Design review: an antibody Fv against an alphaproteobacterial lipoyl-binding domain

The target is a lipoyl-binding domain-containing protein from Alphaproteobacteria, and the sequence used may be one domain of it. The binder is an antibody Fv, a VH paired with a VL, and its residues are numbered sequentially along each chain. The structures and the changes in binding described here are a model's predictions; nobody has observed them.

Target sequence: MTPIVVPEGLWEDGEDAVLSSWLYGEGDAVAEGSVVAEVMVGKTSYEMTAPAAGSLRIAVSEEAEVAGGTVIGHIA

Starting design: VH: EVQLVESGGGLVQPGGSLRLSCAASGFTLSDYDMDWVRQAPGKGLEWVADVVRGGGLEIYNQRFKGRFTLSVDRSKNTLYLQMNSLRAEDTAVYYCARSDDSEPGLIYWGQGTLVTVSS VL: DIQMTQSPSSLSASVGDRVTITCKASQDILDFLAWYQQKPGKAPKLLIYSATSLETGVPSRFSGSGSGTDFTLTISSLQPEDFATYYCQQLLTIPFTFGQGTKVEIK

Computed backbone of the complex, before any changes:
Amino acid sequence: MTPIVVPEGLWEDGEDAVLSSWLYGEGDAVAEGSVVAEVMVGKTSYEMTAPAAGSLRIAVSEEAEVAGGTVIGHIA
Amino acid sequence: EVQLVESGGGLVQPGGSLRLSCAASGFTLSDYDMDWVRQAPGKGLEWVADVVRGGGLEIYNQRFKGRFTLSVDRSKNTLYLQMNSLRAEDTAVYYCARSDDSEPGLIYWGQGTLVTVSS
Amino acid sequence: DIQMTQSPSSLSASVGDRVTITCKASQDILDFLAWYQQKPGKAPKLLIYSATSLETGVPSRFSGSGSGTDFTLTISSLQPEDFATYYCQQLLTIPFTFGQGTKVEIK
Repeated sequence: MTPIVVPEGLWEDGEDAVLSSWLYGEGDAVAEGSVVAEVMVGKTSYEMTAPAAGSLRIAVSEEAEVAGGTVIGHIA
Repeated sequence: EVQLVESGGGLVQPGGSLRLSCAASGFTLSDYDMDWVRQAPGKGLEWVADVVRGGGLEIYNQRFKGRFTLSVDRSKNTLYLQMNSLRAEDTAVYYCARSDDSEPGLIYWGQGTLVTVSS
Repeated sequence: DIQMTQSPSSLSASVGDRVTITCKASQDILDFLAWYQQKPGKAPKLLIYSATSLETGVPSRFSGSGSGTDFTLTISSLQPEDFATYYCQQLLTIPFTFGQGTKVEIK
């Protein structure tokens, strides 16, 4: 099972970052490289992609605060 | 046959460094998530770090970040754990392990390599 | 960090006994839980993944149940080869913490 990790260095440390939406649901099949979630920092949206093909397992709910290095879900 | 073989353990003084190796055979190492897990003598298991498949991302137990570093040599199909600034509490058997595509747990384990940090 | 607390720390049982081991998480981990068996001098062996799913090749006398914070590993009829230490592990978020272990000994 492969973790989906928010990349380090996309925004400055200390900025408020929120997982704004999941584009797939728990258990949904996703392909490698599919955009599965969006993270909002101020007015900027960053796309989170699946590192592998498989079934999505959600670890962080929408509206939760995140940072670089946060595991937001898994591909099973 | 999937096999993992750890090496590079031994006796080292506090403050010293060691590099552990995990040689993989029967599969391409970068196709799977790879982990290091340690176990102090007579104690339980402790997760150390993971290299996410594809080899571009390393995640660490924060208590080891800054002292322990993962790297992969794709030409040798080998995962490394560089351990610096070693302390007595780092004395443990170090296992490398692999997950599978469809299962969240660690299915394949090496035999472990013993690191002893002592004066 | 998510704390994983196993109960009991050790137990003694006879061949044929039903054995239950519990694992409690300090916060909700959904079903992101694995169970391992470890014999002295050997690496751990995966038994159960996703709280309830039996790993291929593991005898059907092993089963896992629970979700959220309370999980149970059950051995329906203990066999001589089942005397070992058992660990749970949460796999929801880093660090992927293990329980302290439960040692199952022959009575």

The starting design had no reliable predicted placement on the target, so its contacts could not be read. Each variant below was built on the working design, meaning the best one so far, and was compared with it.

1. The first variant carried VH V52G, in CDR-H2. It ranked lower than the starting design, which remained the working design. The substitution removed a branched, greasy side chain and left only hydrogen. Neither version had a dependable predicted pose, so the contacts cannot explain the drop.

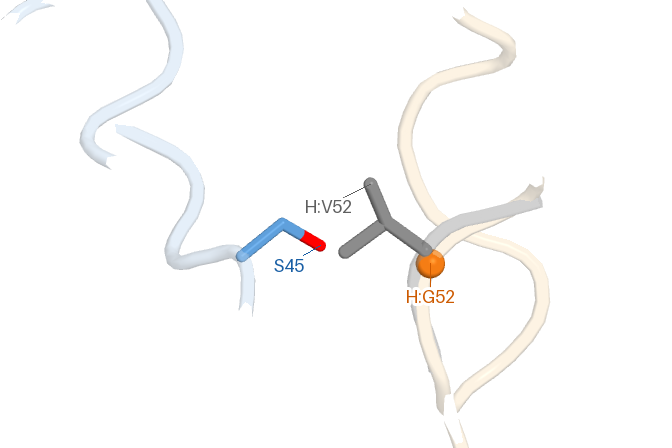
Close-up of VH V52G, with the old side chain in gray, the new residue in orange and target residue S45 in blue. Here and below, any dashes link polar atoms that lie close in one sampled model; the description keeps to bonds found in a majority of the models.

2. The next variant carried VH D101G, in CDR-H3. It ranked higher and became the working design. D101 had no trustworthy contacts to compare, whereas G101 sat at the edge of the target's M1, I75 and A76. Those neighbors are largely nonpolar, so losing an acidic side chain there may have helped.

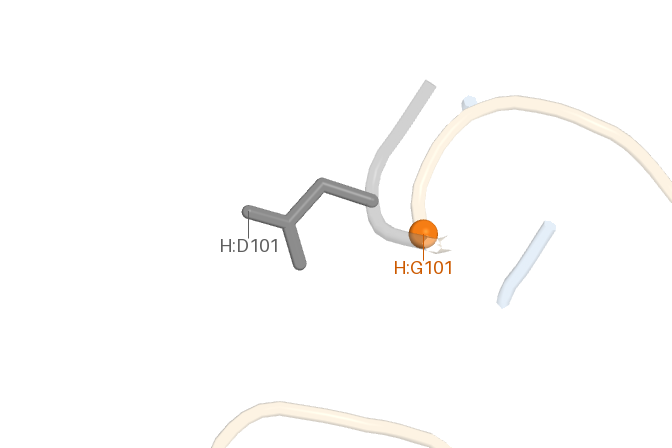
Close-up of VH D101G; no target residue is close enough to be drawn.

3. VL T93K, in CDR-L3, came next. The substitution was predicted to be harmful, and the working design stayed as it was. T93 had rested against the target's V71. With lysine the model no longer settled on a reliable pose, perhaps because a long, charged side chain suits a nonpolar valine poorly.

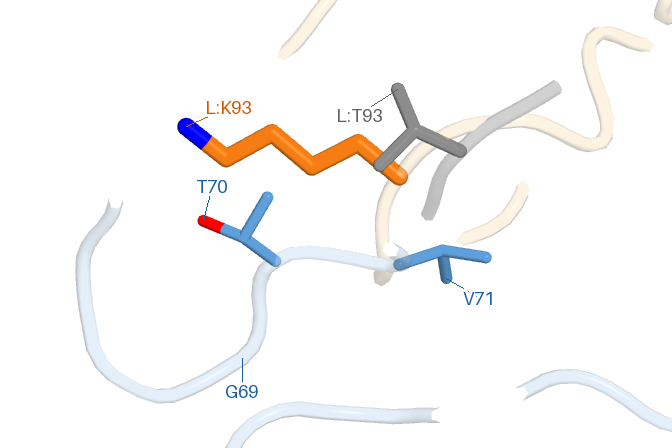
Close-up of VL T93K, with target residues G69, T70 and V71.

4. This variant carried VL F96L, also in CDR-L3. It ranked far lower and was not carried forward. F96 had lain against the target's P3, and the leucine variant had no dependable contacts at all. Leucine is still greasy, so the likely loss is the size and flat aromatic face of phenylalanine.

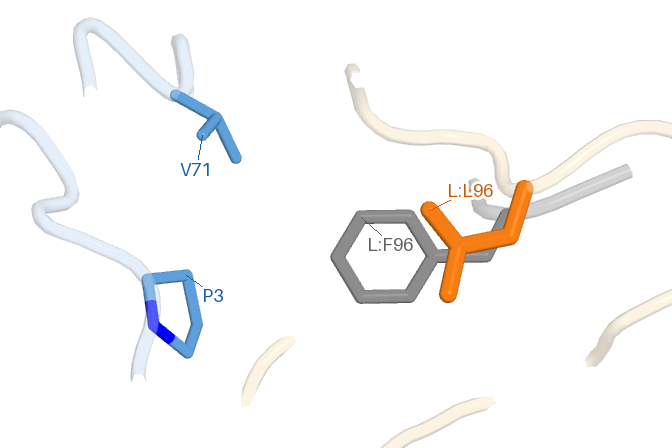
Close-up of VL F96L, with target residues P3 and V71.

5. Two substitutions were combined here: VH L57F in CDR-H2 and VL F32K in CDR-L1. The pair was predicted to destabilize the complex strongly, and the working design was kept. L57 had touched the target's V5, while F32 had covered M1, R57 and H74. Neither new residue had a reliable placement. Lysine near the target's positively charged R57 is a plausible problem, but the pairing leaves each substitution's share unknown.

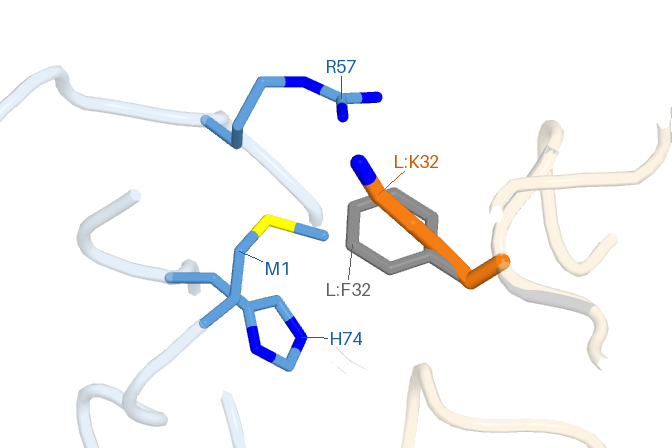
Close-up of VL F32K, the variant laid onto the earlier design's pose, with target residues M1, R57 and H74.

6. VL I94P changed another CDR-L3 residue. The variant ranked far lower, so the working design did not move. I94 had made a nonpolar contact with the target's V71, and no confident contact remained with proline. Proline is nonpolar too, but smaller and more rigid, which may be why it could not stand in for isoleucine.

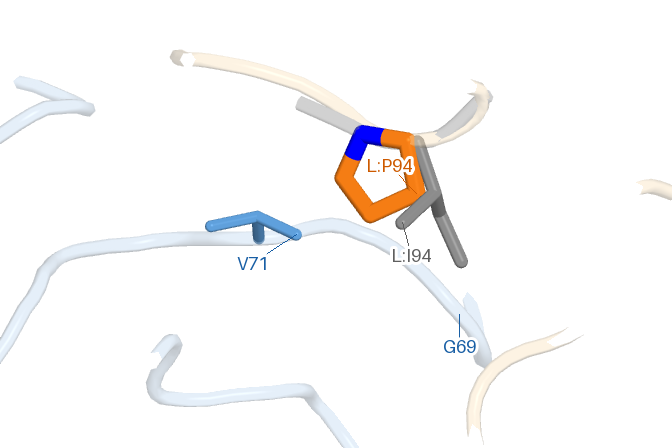
Close-up of VL I94P, the variant laid onto the earlier design's pose, with target residues G69 and V71.

7. VH R53W replaced a charged CDR-H2 residue with a large aromatic one. It was predicted to be very harmful and was dropped. R53 had hydrogen-bonded to the target's T2 and lain against T2 and A52; none of this was reliably modelled for W53. Tryptophan brings bulk but not arginine's charge or its full capacity for hydrogen bonding, a likely part of the loss.

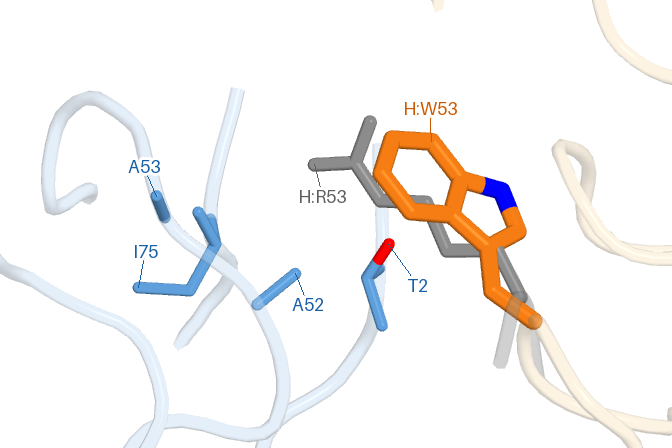
Close-up of VH R53W, with target residues T2, A52, A53 and I75.

8. VL L92G and VL F96I were made together, both in CDR-L3. The variant ranked far lower, and the working design was retained. L92 had covered the target's A59 while its backbone hydrogen-bonded to H74, and F96 had rested on P3. Both sets of contacts lost their reliable placement. Less greasy surface is a reasonable explanation, though the pair does not show which substitution mattered more.

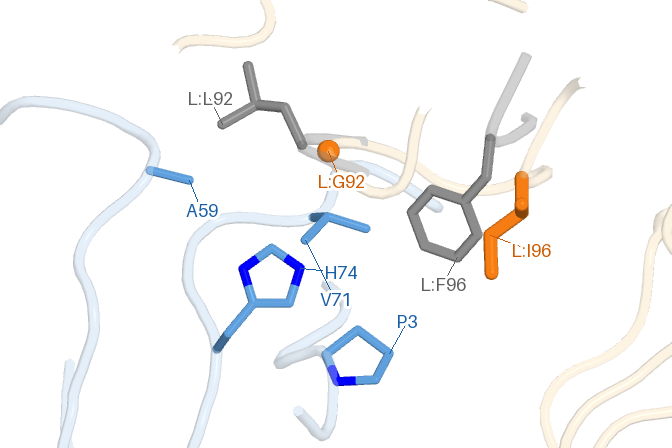
Close-up of VL L92G/F96I, with target residues P3, A59, V71 and H74.

9. This variant combined VH L57Q and VL F32S, at the two positions paired in paragraph 5. It ranked higher and became the working design. The predicted pose shifted. L57 had touched the target's V5, while Q57 only brushed P51; F32 had covered M1, R57 and H74, while S32 kept no steady contact. VL D31 lost a salt bridge with R57, VL L91 a backbone hydrogen bond to H74, and VL L92 its contact with A59. In exchange, the backbones of VL L92 and I94 hydrogen-bonded with those of V71 and G69, and VL F96 moved onto V71. The gain probably reflects this new arrangement, and it belongs to the pair.

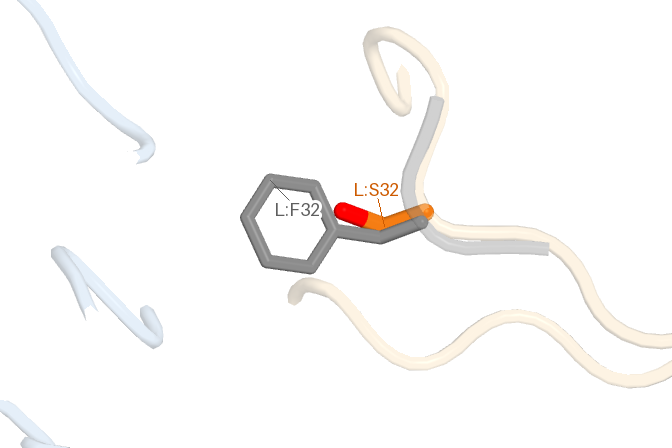
Close-up of VL F32S, the old binder laid onto the new pose; no target residue is close enough to be drawn.

10. VL T93K was tried again, now in the shifted pose. It was predicted to destabilize the complex strongly, and the working design stood. T93 had made only slight contact with the target's G69 and T70, yet lysine again left no dependable pose. A long, charged side chain seems as poorly suited here as it was before the shift.

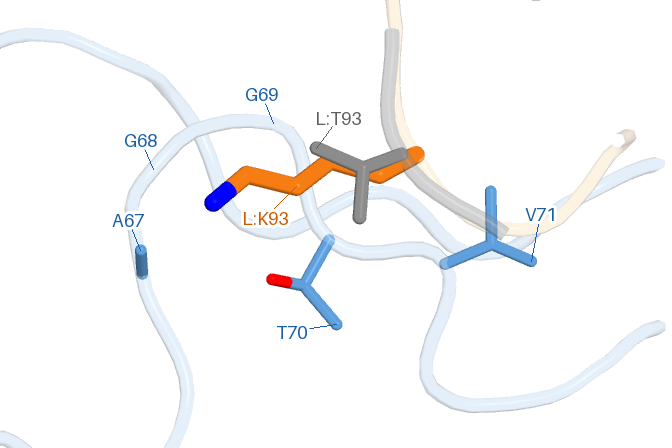
Close-up of VL T93K, the variant laid onto the earlier design's pose, with target residues A67, G68, G69, T70 and V71.

11. VH D33S in CDR-H1 was paired with VL L30T in CDR-L1. The variant ranked far lower and was not kept. D33 had hydrogen-bonded to the target's T2 and lain against it, whereas L30 had only grazed A59 and V60. Serine is shorter and uncharged, so a weakened hold on T2 is a fair suspicion, but the two effects cannot be separated.

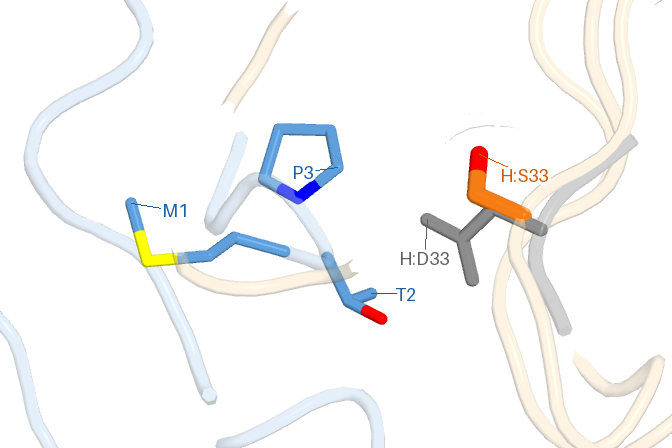
Close-up of VH D33S, the variant laid onto the earlier design's pose, with target residues M1, T2 and P3.

12. VH S99Y in CDR-H3 was joined by VL I94T in CDR-L3. Together they were predicted to be very harmful, leaving the working design in place. S99 had made slight contact with the target's M1. I94 had been more involved, lying against V5, E8 and G69 while its backbone hydrogen-bonded with that of G69. Threonine offers less greasy surface, which may have contributed, but so may the bulky tyrosine.

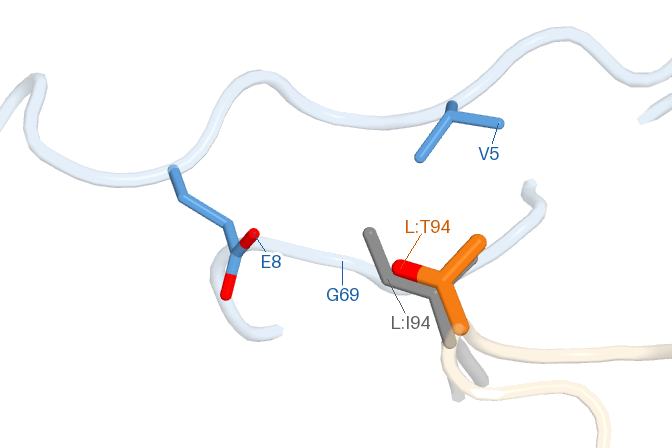
Close-up of VL I94T, the variant laid onto the earlier design's pose, with target residues V5, E8 and G69.

13. VL L91I, in CDR-L3, was a small change of shape between two nonpolar side chains. The variant ranked lower, and the working design was unchanged. Leucine and isoleucine both made the same slight contact with the target's V71, so the contacts do not explain the result.

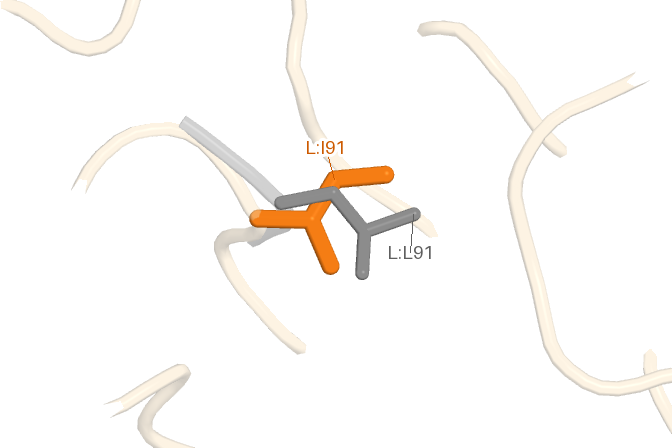
Close-up of VL L91I; no target residue is close enough to be drawn.

14. VL L92M exchanged one nonpolar CDR-L3 side chain for another. It ranked far higher and became the working design. The backbone hydrogen bond with the backbone of the target's V71 was present both before and after. Methionine is the more flexible side chain, but the listed contacts do not account for so large a predicted gain.

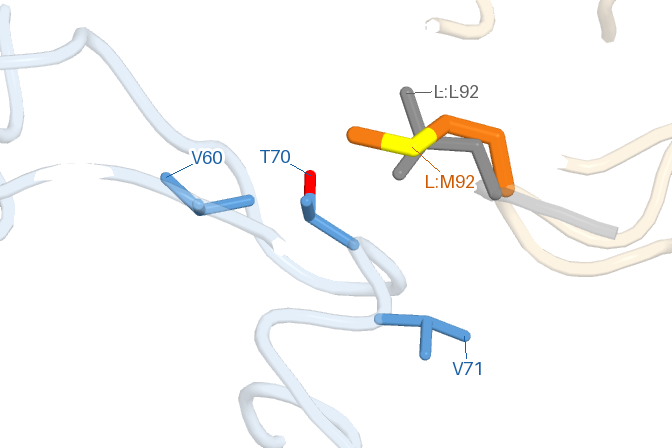
Close-up of VL L92M, with target residues V60, T70 and V71.

15. VH G101L returned to the CDR-H3 position changed in paragraph 2. The substitution was predicted to be helpful, and the variant became the working design. G101 had lightly touched the target's M1 and A76; L101 lightly touched M1, I75 and A76. A greasy side chain fits these mostly nonpolar neighbors, a modest but consistent explanation.

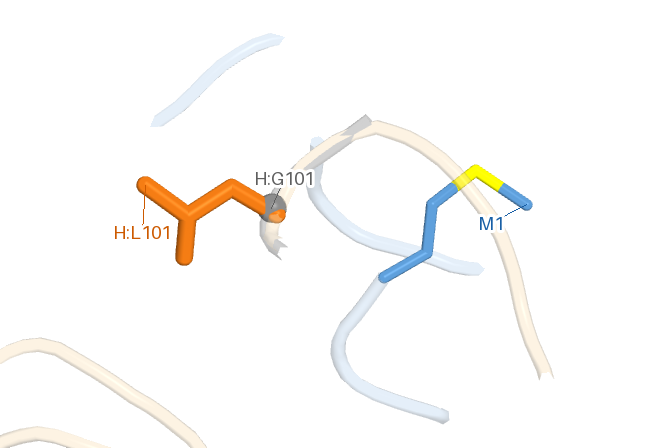
Close-up of VH G101L, with target residue M1.

16. VL I94S was tested alone in CDR-L3. It ranked far lower, and the working design held. I94 had again lain against the target's V5, E8 and G69, with a backbone hydrogen bond to G69's backbone, and no reliable pose survived with serine. The loss of greasy bulk is the likeliest cause.

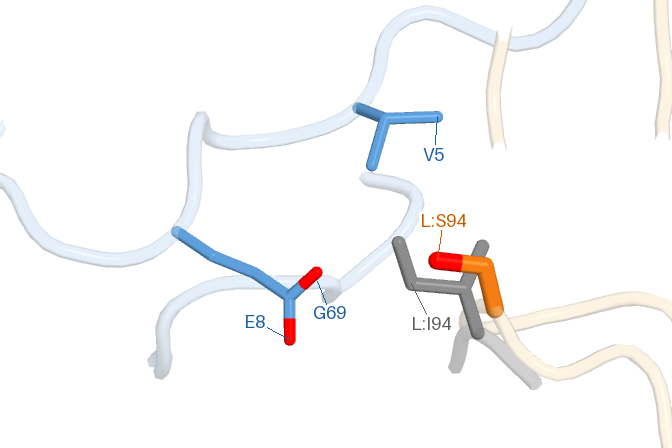
Close-up of VL I94S, the variant laid onto the earlier design's pose, with target residues V5, E8 and G69.

17. VH D100M replaced an acidic CDR-H3 residue with a nonpolar one. It was predicted to be harmful and was set aside. The backbone hydrogen bond between residue 100 and the target's M1 persisted. VH Q57 even gained contact with P51, and VH L101 a backbone hydrogen bond with M1. The contacts therefore do not explain the lower rank.

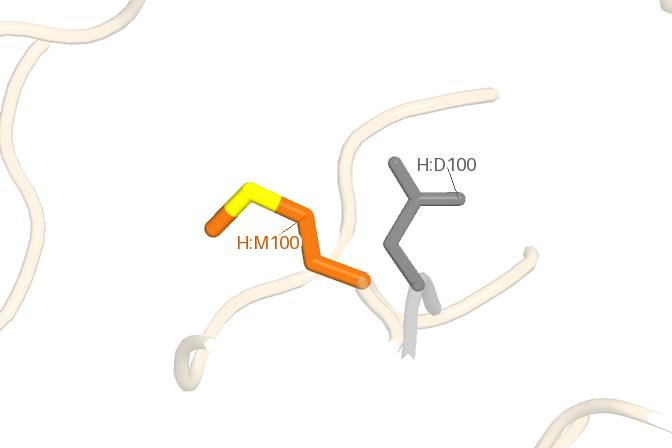
Close-up of VH D100M; no target residue is close enough to be drawn.

18. VH I59N in CDR-H2 was combined with VH L101P in CDR-H3. The variant ranked far lower, so the working design was not replaced. I59 had lightly touched the target's P3 and V5, and L101 had done the same with M1, I75 and A76; neither new residue had a dependable placement. Polar asparagine beside nonpolar neighbors may have hurt, but proline's part cannot be separated.

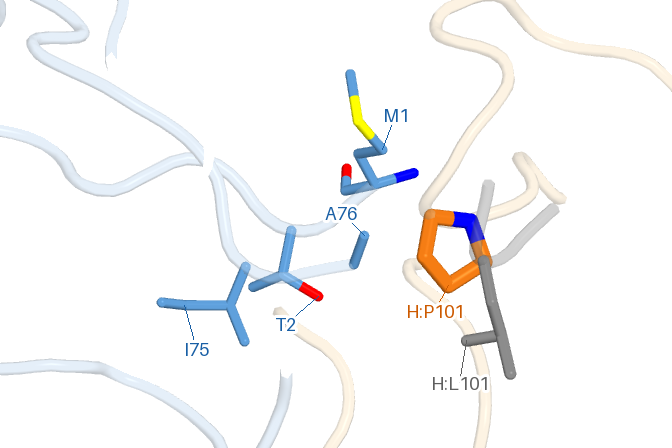
Close-up of VH L101P, the variant laid onto the earlier design's pose, with target residues M1, T2, I75 and A76.

The best design overall was the variant from paragraph 15. It differs from the start by VH L57Q/D101L and VL F32S/L92M, ranked far higher than the start, and has a confidently predicted interface.

Final design: VH: EVQLVESGGGLVQPGGSLRLSCAASGFTLSDYDMDWVRQAPGKGLEWVADVVRGGGQEIYNQRFKGRFTLSVDRSKNTLYLQMNSLRAEDTAVYYCARSDLSEPGLIYWGQGTLVTVSS VL: DIQMTQSPSSLSASVGDRVTITCKASQDILDSLAWYQQKPGKAPKLLIYSATSLETGVPSRFSGSGSGTDFTLTISSLQPEDFATYYCQQLMTIPFTFGQGTKVEIK

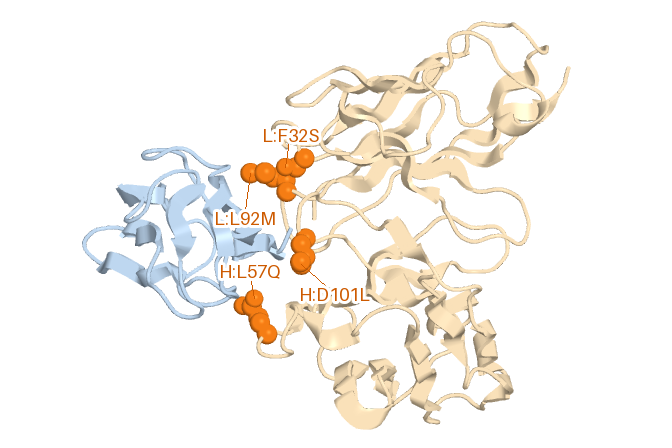
The whole final complex, with the target in pale blue, the binder in pale orange and the side chains that differ from the start as orange spheres.

What this target wants, as far as the predictions show, is a VH that holds its first strand and a VL that lies along the loop at G69 to V71. On the VH side, they favor keeping D33 and R53, which both hydrogen-bond to T2; R53 also bonds to the backbone of A53. The case for R53 rests on a substitution tested alone, that for D33 on a pair. V52, which lies against T2 in the final model, is best left as valine rather than glycine. In CDR-H3, D100 and E103 pair with M1 through their backbones, and D100 is better kept than changed to methionine. Position 101 favors a nonpolar residue: glycine ranked above aspartate, and leucine above glycine.

On the VL side, I94 is the clearest anchor. Proline and serine each failed there alone, and threonine failed in a pair, so a full-sized, greasy side chain looks necessary. F96 should stay aromatic: leucine ranked far lower alone, as did isoleucine in a pair. Position 92 favors methionine, for reasons the contacts do not reveal, and L91 is best left alone. Lysine at 93 should be avoided, having ranked lower in both poses. Glutamine at VH 57 with serine at VL 32 is favored as a pair, while phenylalanine with lysine at those positions is not; what either residue does alone remains untested.